A nanobody against ribonuclease P protein component 2

The target is ribonuclease P protein component 2 from a Candidatus Woesearchaeota archaeon: MAKTKPLLPSLRENKRYLVFKVISKGKLTDFSKIAKAIELAANKLLGFLGVAKAGIVPLRDKWNQRTQTGIIRVNTKYVDHLKSSLSLINKIGRKSVVIRSLGVSGILKKTERFGAERSYKVVYKK

The starting binder is a 124-residue nanobody (VHH): QVQLVESGGGLVQAGDSLRVSCAGSGFPFSINDMGWFRQAPGKEREFVASISKDGSTYYADSVRGRFTISRDNAESMMYLQMNSLKPEDTAVYYCAARGLLFDDPTSESSYVYWGQGTQVTVSS

Co-folded model of the target and the binder:
Amino acid sequence: MAKTKPLLPSLRENKRYLVFKVISKGKLTDFSKIAKAIELAANKLLGFLGVAKAGIVPLRDKWNQRTQTGIIRVNTKYVDHLKSSLSLINKIGRKSVVIRSLGVSGILKKTERFGAERSYKVVYKK
Amino acid sequence: QVQLVESGGGLVQAGDSLRVSCAGSGFPFSINDMGWFRQAPGKEREFVASISKDGSTYYADSVRGRFTISRDNAESMMYLQMNSLKPEDTAVYYCAARGLLFDDPTSESSYVYWGQGTQVTVSS
């Protein structure tokens, strides 16, 4: 059977899914403002060409307004750049915020544990 | 820093034509999809037209067939040719660049960088 010796999933994956949480006094309700903040911060760190190469796709359908968590798809080589970019964000609209990465996975389905288990702390590997 | 500067607005008669222009600077112009929006007094800003980096275009139904969007990446310019103008086209016209993270060419929320606008007034 010719599927055969498919590469291990981790060797074939060029995308990662970063789960993030927005920490602020009120809840953010406008995902487009969050996505704009992400793009502006990524531009500060990477410049326009870097952002174009990074493959950053905030997933609107995965934004959870109740938990203030979302998922960003990003090219594997740019995960650390994305995390650094998120750390530059301290305001969205008029609200002061902190954005924390809760976890990173190569498979979108596995990111659900980071959103559902708020006590699970993401260990950021330097 | 990104700058988008509109020009070419003015007062014209119904039925006239007008071309507005947008000069982009502070970014590699050719990598962004671009768009025109407009806002009439007392109304919400609305989509007019967009052009992707590969030349694909989209138009609001109210302007289709009368307006033509174009871009010149070598000069970092975008244009909106407006023919058969009507009084309801009176508005401030805004040049905007779609964010690289956004994929809806017609939604205002997909546009991250904005110009200050140019006034177009069509007298009846």

The site is mostly helical, with target residues G47, I56 and P58 in loops. It mixes nonpolar side chains (A35, I38, L40, F48, L49, V51, A52, I56, P58) with polar and charged ones (S32, K36, E39, N43, K44, R60). Numbering runs sequentially along each chain, without an antibody scheme.

All structures and binding outcomes here are computed predictions, and none has been measured. Each candidate is made from the working design, the best so far, and compared with it. We begin from the starting nanobody, which cannot be placed on the target with confidence.

Candidate 1. The bottom line on L100->W and Y113->I, both in CDR3, is poorer predicted binding. One swap enlarges a leucine to an indole, and the other gives up an aromatic ring and its hydroxyl. Neither the start nor this candidate has a reliable pose, so contacts cannot explain the difference. We keep the starting sequence.

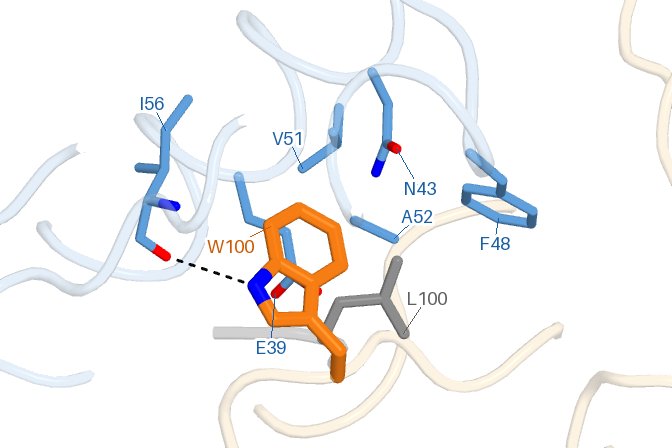
L100->W near target E39, F48, V51 and A52, with the old side chain in gray, the new one in orange and target residues in blue. Dashes in these pictures mark polar contacts in a single prediction; some don't hold up in repeat predictions, and the text doesn't count them.

Candidate 2. Predicted affinity after F27->Y in CDR1 and S109->E in CDR3 is improved. A credible pose now emerges, with binder Y27 against target F48 and binder E109 touching and hydrogen bonding to target S32. Ring against ring and carboxylate with hydroxyl are both sensible pairings, although E109 also lies near the like charge of target D30. Either swap could be responsible, and both enter the working design.

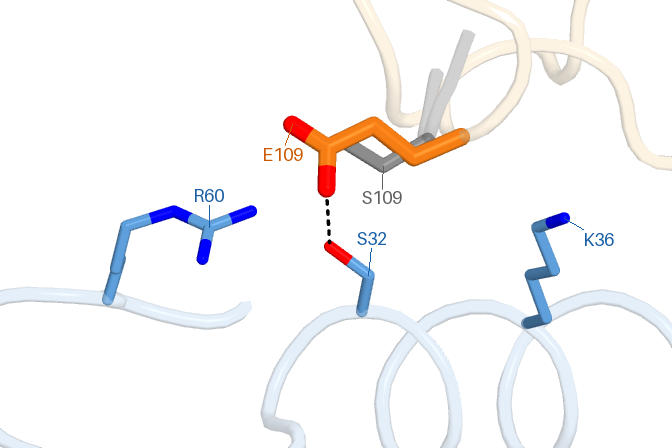
S109->E with target S32, K36 and R60.

Candidate 3. Where I31->T and N32->Y are made in CDR1, modelled affinity slips. Both original residues rest against target F48, whereas the candidate has no dependable placement. Threonine offers that ring less nonpolar surface, and tyrosine may be too large for the space, but we cannot separate these effects. Neither swap is kept.

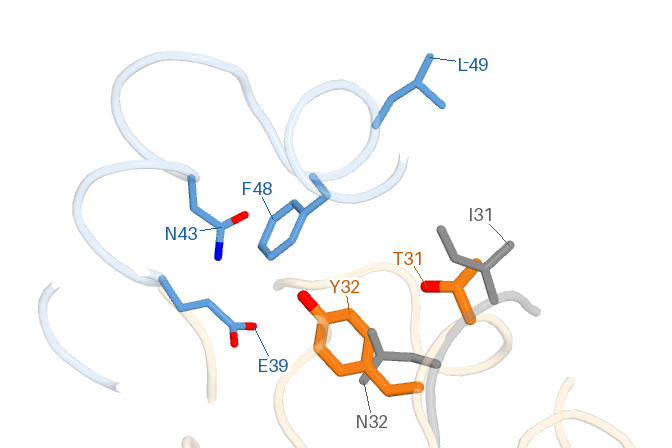
I31->T and N32->Y with target E39, N43, F48 and L49.

Candidate 4. On the matter of I31->Y in CDR1 and V112->D in CDR3, predicted binding suffers badly. In the working design, I31 meets target F48 and V112 meets target L40. After the swaps the pose is uncertain. Pressing a carboxylate against leucine would strip away its water without supplying a polar partner, a plausible cost, though the bulk of the new tyrosine may also matter. The working design stands.

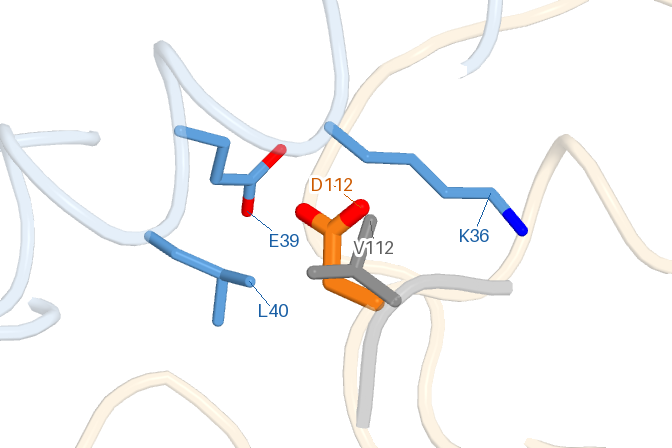
V112->D laid onto the earlier design's pose, with target K36, E39 and L40.

Candidate 5. For V112->L and Y113->G in CDR3, the bottom line is weaker computed binding. Beforehand, binder V112 touches target L40, while binder Y113 hydrogen bonds to target E39 and N43 and lies against E39, L40 and F48. The candidate cannot be placed reliably. Tyrosine suits this mixed patch by offering both a ring and a hydroxyl, so its removal is a likely cause, although the leucine is not tested alone. Both swaps are dropped.

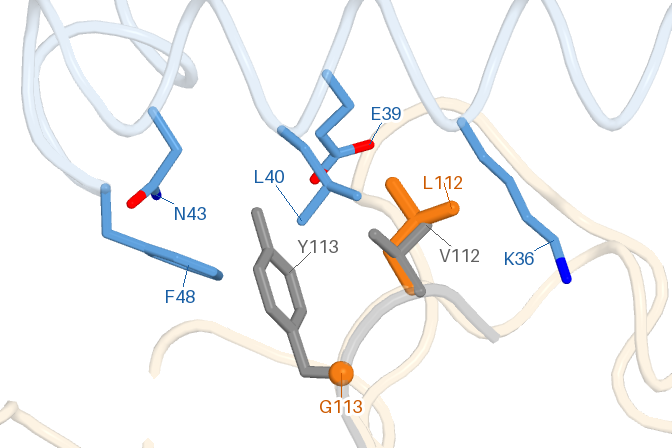
V112->L and Y113->G laid onto the earlier design's pose, with target E39, L40, N43 and F48.

Candidate 6. Expected affinity after N32->W in CDR1 and L101->G in CDR3 is greatly reduced. Binder N32 had touched target F48. Binder L101 had made a backbone hydrogen bond to target E39 and nestled against E39, I56 and P58. No trustworthy pose remains. Glycine removes that nonpolar surface and loosens the loop, while tryptophan may crowd target F48. We retain neither.

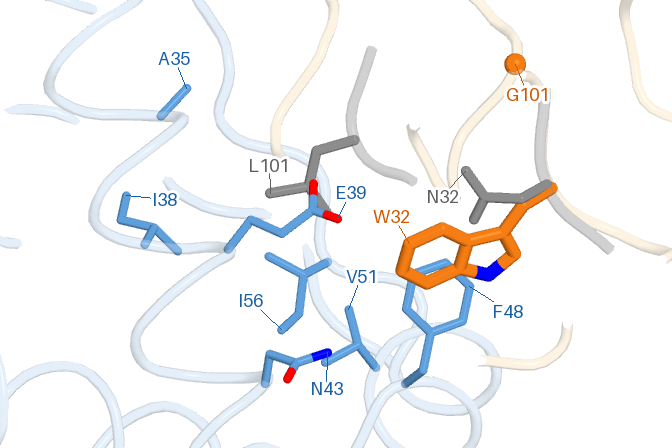
L101->G and N32->W laid onto the earlier design's pose, with target I38, E39, F48 and I56.

Candidate 7. Where Y27->F in CDR1 and G99->R in CDR3 are made, predicted affinity falls steeply. The working design has Y27 on target F48 and G99 just grazing target E39, and the candidate has no clear pose. Arginine near a glutamate looks attractive, but a glycine position may lack room for a long side chain. The tyrosine hydroxyl disappears at the same time, so the cause stays open. The working design is unchanged.

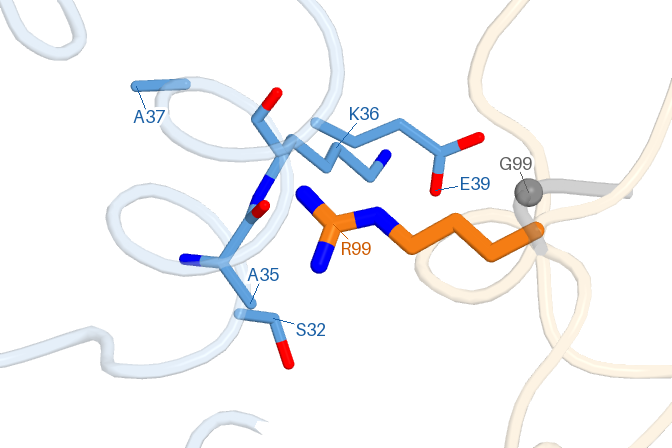
G99->R laid onto the earlier design's pose, with target A35, K36 and E39.

Candidate 8. As for L101->F and E108->Y in CDR3, modelled binding improves greatly. Binder F101 preserves the backbone hydrogen bond to target E39 and the leucine's contacts with E39, I56 and P58, and it also reaches target A35, I38 and V51. Binder Y113 additionally settles against target N43. Binder position 108 only brushes target K36, before and after. Better filling of a nonpolar pocket by the phenyl ring is the natural inference, though the change of charge at 108 may contribute. Both swaps are carried forward.

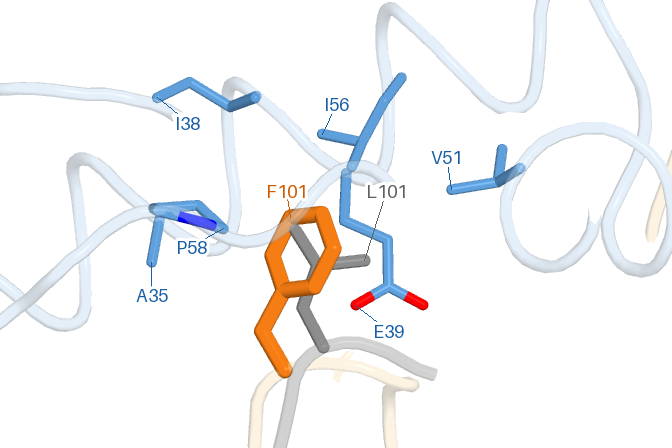
L101->F with target A35, I38, E39, V51, I56 and P58.

Candidate 9. The bottom line on G26->D and I31->S in CDR1 is improved predicted binding. Binder D26 skims target F48 as the glycine did, and S31 gives up the isoleucine's contact with that ring. Binder P28 loses target L49, while framework residue V2 gains a backbone hydrogen bond to target N43. A small resettling of this edge may help, but the contacts do not clearly explain the gain. Both swaps join the working design.

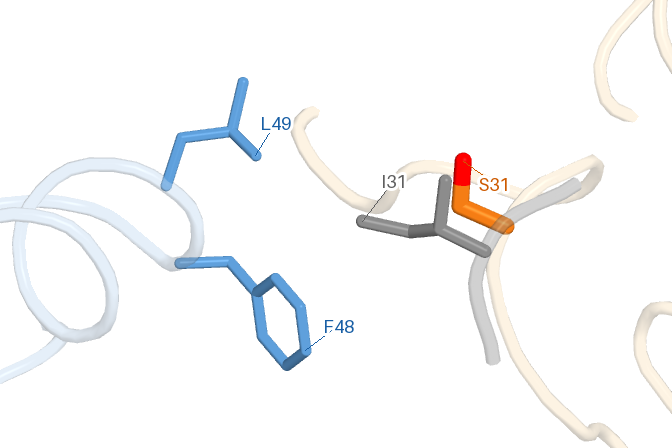
I31->S with target F48 and L49.

Candidate 10. Computed affinity after D26->E and P28->S in CDR1 is sharply reduced. Binder D26 had grazed target F48 and P28 had rested on it, but neither replacement holds a lasting contact. Binder Y27 also loses F48, although S31 now reaches it. Proline restricts the backbone, so it may help hold the neighbouring tyrosine against the target ring. We discard the pair.

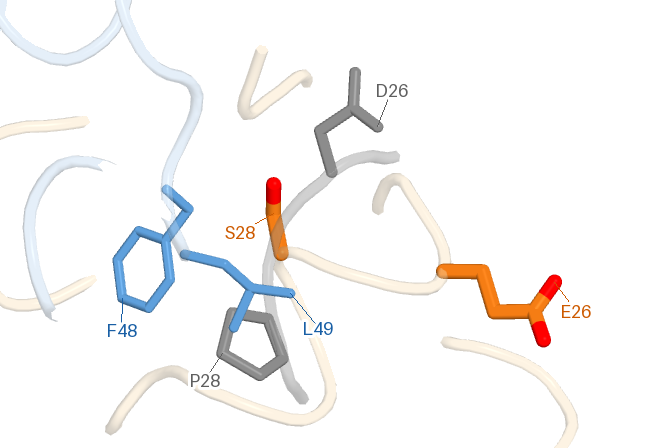
P28->S and D26->E with target F48 and L49.

Candidate 11. Where R98->F and Y108->V are made in CDR3, the binder's predicted affinity drops a long way. Binder R98 had only brushed target F48, F98 finds no consistent partner, and position 108 stays marginal to target K36. The pose shifts, however: binder L100 leaves target F48 and V51 for E39, and binder V2 loses its bond to target N43. A new salt bridge from binder E109 to target K36 and a hydrogen bond from binder Y113 to target N43 apparently do not compensate. Residues with little direct contact may thus still position the loop. Neither swap is kept.

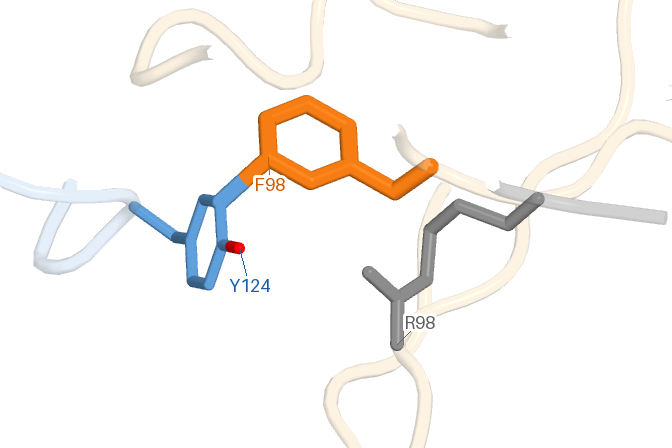
R98->F with target Y124.

Candidate 12. On the matter of F101->W and Y108->R in CDR3, expected binding suffers heavily. Binder W101 keeps most of the phenylalanine's neighbours but trades target V51 for V57. It also loses the backbone hydrogen bond to target E39 and bonds instead to the backbone of target I56. Binder R108 turns a glancing contact with target K36 into a backbone hydrogen bond, and binder L100 gains contact with E39. The indole may be too large to sit as the phenyl does, or arginine may be unwelcome near the target lysine. The working design stays.

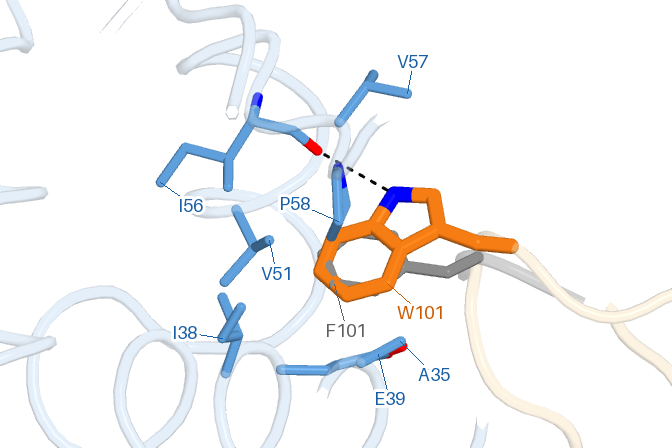
F101->W with target A35, I38, E39, V51, I56, V57 and P58.

Candidate 13. With N32->R in CDR1 and F101->Y in CDR3, the bottom line is much poorer predicted binding. Binder R32 stays on target F48 and adds a salt bridge to target E39. Binder Y101, though, lies only against target I56 and V57, without the backbone bond to E39. Binder Y27 moves from target F48 to L49, L100 also loses F48, and E109 loses its hydrogen bond to target S32, while Y108 gains a backbone bond to target K36. The pocket may tolerate a hydroxyl poorly, or the arginine may disturb the arrangement around F48. Both swaps are set aside.

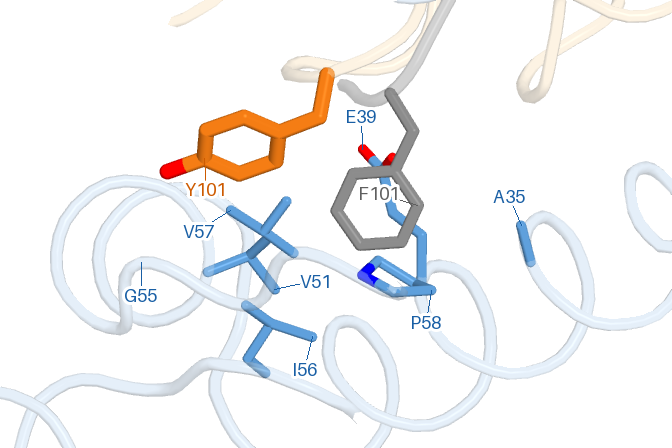
F101->Y with target A35, E39, V51, I56, V57 and P58.

Candidate 14. Modelled affinity after P28->K in CDR1 and L100->A in CDR3 is much reduced. Both original residues touch target F48, and L100 also covers target V51 and A52 while its backbone bonds to target E39. The candidate has no convincing placement. Alanine is probably too short to span this nonpolar patch, and lysine puts a flexible, charged chain where a rigid ring was. We keep the working design.

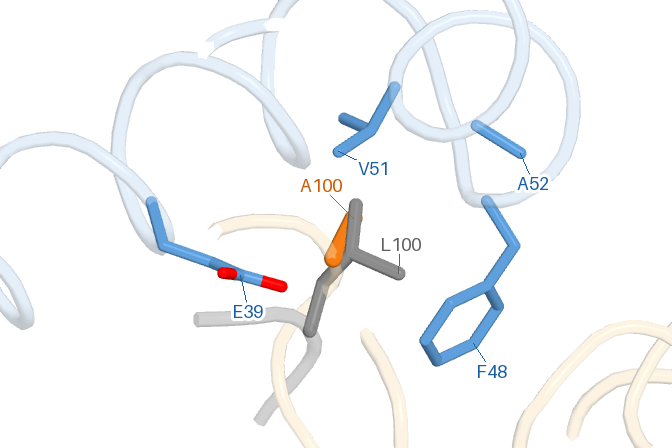
L100->A with target E39, F48, V51 and A52.

Candidate 15. Where G99->R and F101->P are made in CDR3, predicted affinity plunges. Binder G99 had sat at the fringe of target E39 with F101 filling the pocket, and the pose is now unresolved. Proline lacks both the phenyl ring's reach and a backbone NH to donate a hydrogen bond. Arginine at 99 again accompanies a large loss, as in candidate 7, but neither case isolates it. Neither swap goes forward.

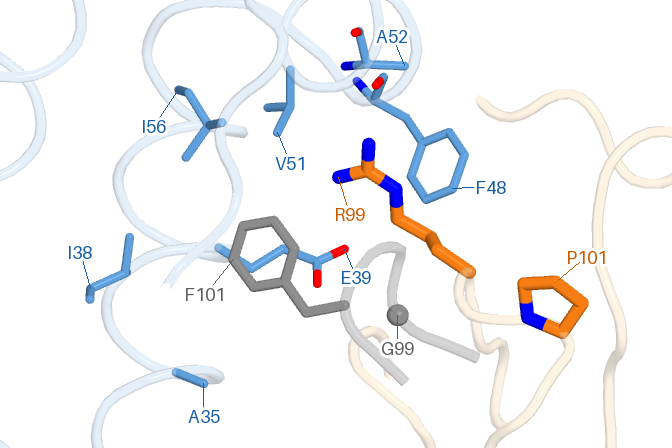
F101->P and G99->R laid onto the earlier design's pose, with target A35, I38, E39, V51 and I56.

Candidate 16. As for R98->D and L100->E in CDR3, computed binding suffers severely. Before the swaps, R98 lightly touches target F48, and L100 lies across target F48, V51 and A52. Afterwards the binder cannot be positioned with confidence. Added negative charge probably suits neither this nonpolar patch nor the nearby target E39, to which the L100 backbone had bonded. The pair is dropped.

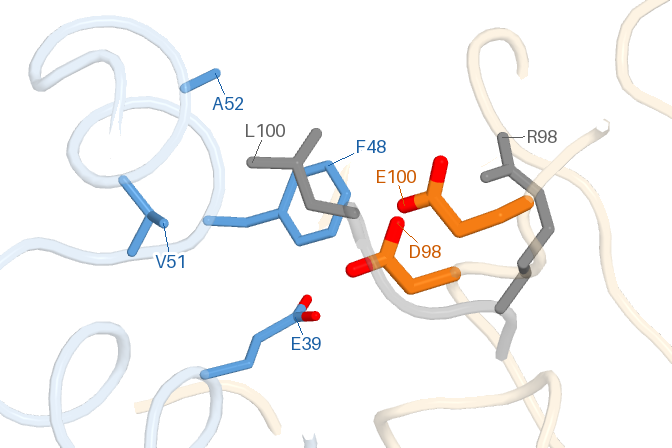
L100->E and R98->D laid onto the earlier design's pose, with target E39, F48, V51 and A52.

Candidate 17. The bottom line on P28->Y in CDR1 and E109->S in CDR3 is far weaker predicted binding. Binder Y28 merely grazes target L49, where proline had rested on F48. Binder S109 only skims target S32 and K36, to which E109 had been hydrogen bonded. Binder Y27 loses target F48 and V2 loses its bond to target N43, although Y108 gains a backbone bond to target K36. Both ends of the interface appear to loosen, so either swap may be at fault. We take neither.

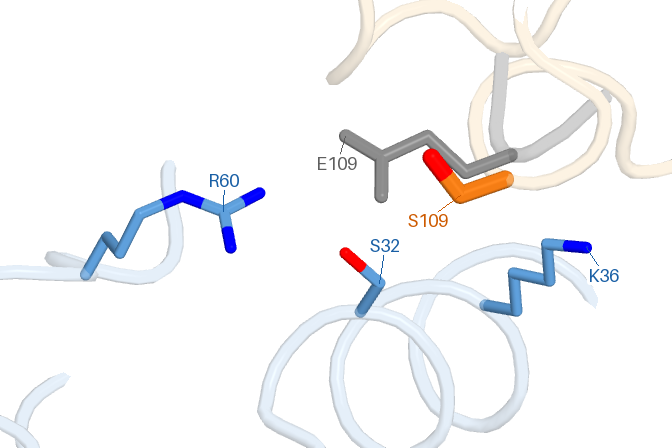
E109->S with target S32, K36 and R60.

Candidate 18. Expected affinity after F101->N and V112->P in CDR3 is greatly reduced. In the working design, F101 occupies the nonpolar pocket and V112 lies against target K36, E39 and L40. The candidate yields no reliable pose. Small, polar asparagine is probably a poor filler for the pocket, and proline may distort the backbone beside binder Y113. The working design stands.

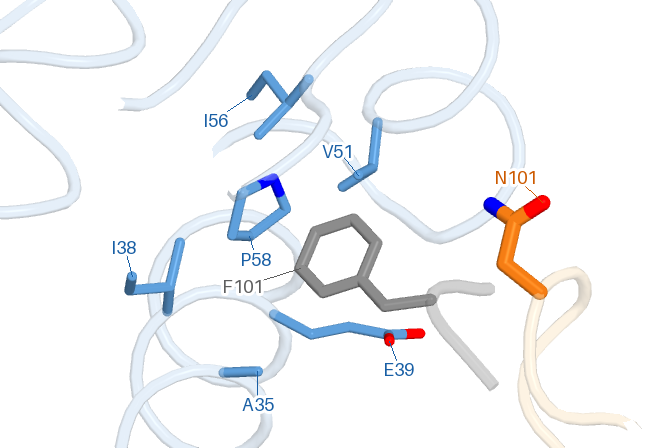
F101->N laid onto the earlier design's pose, with target A35, I38, E39, V51, I56 and P58.

The best design overall is candidate 9, which carries G26->D, F27->Y, I31->S, L101->F, E108->Y and S109->E. It is predicted to bind far better than the start, with moderate confidence in the modelled interface.

Its sequence is: QVQLVESGGGLVQAGDSLRVSCAGSDYPFSSNDMGWFRQAPGKEREFVASISKDGSTYYADSVRGRFTISRDNAESMMYLQMNSLKPEDTAVYYCAARGLFFDDPTSYESYVYWGQGTQVTVSS

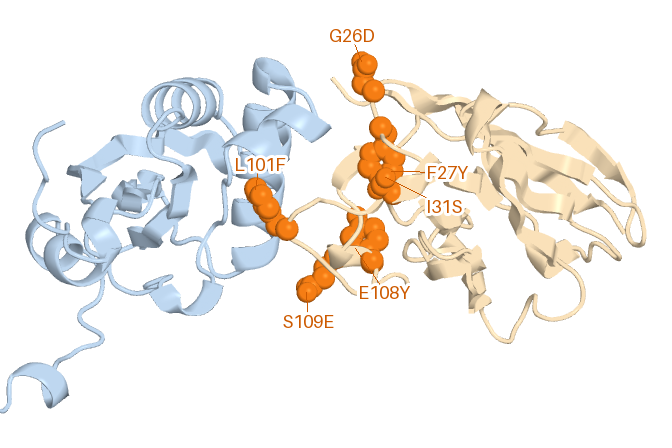
The whole final complex, with the target in pale blue, the binder in pale orange and side chains that differ from the start as orange spheres.

What does this target want from a binder? The predictions favor a CDR3 that presents nonpolar side chains while its backbone hydrogen bonds to target E39. They favor leucine at binder position 100, across target F48, V51 and A52, and phenylalanine at 101, in the pocket lined by target A35, I38, V51, I56 and P58. Along the target helix from S32 to N43, binder F102 and V112 supply nonpolar surface, E109 hydrogen bonds to target S32, and the backbones of E109 and Y111 bond to target K36. Binder Y113 offers a ring to target L40 and F48 and a hydrogen bond to E39. Binder V2, Y27, P28 and N32 complete the enclosure of target F48.

Because every swap comes paired with another, the cautions are inferences. The predictions favor keeping binder P28, N32, R98, G99 and Y113, and they disfavor shortening or charging L100, putting aspartate or proline at 112, and making F101 smaller, larger or more polar. They also disfavor gaining a salt bridge at the expense of the nonpolar fit around target F48 and V51.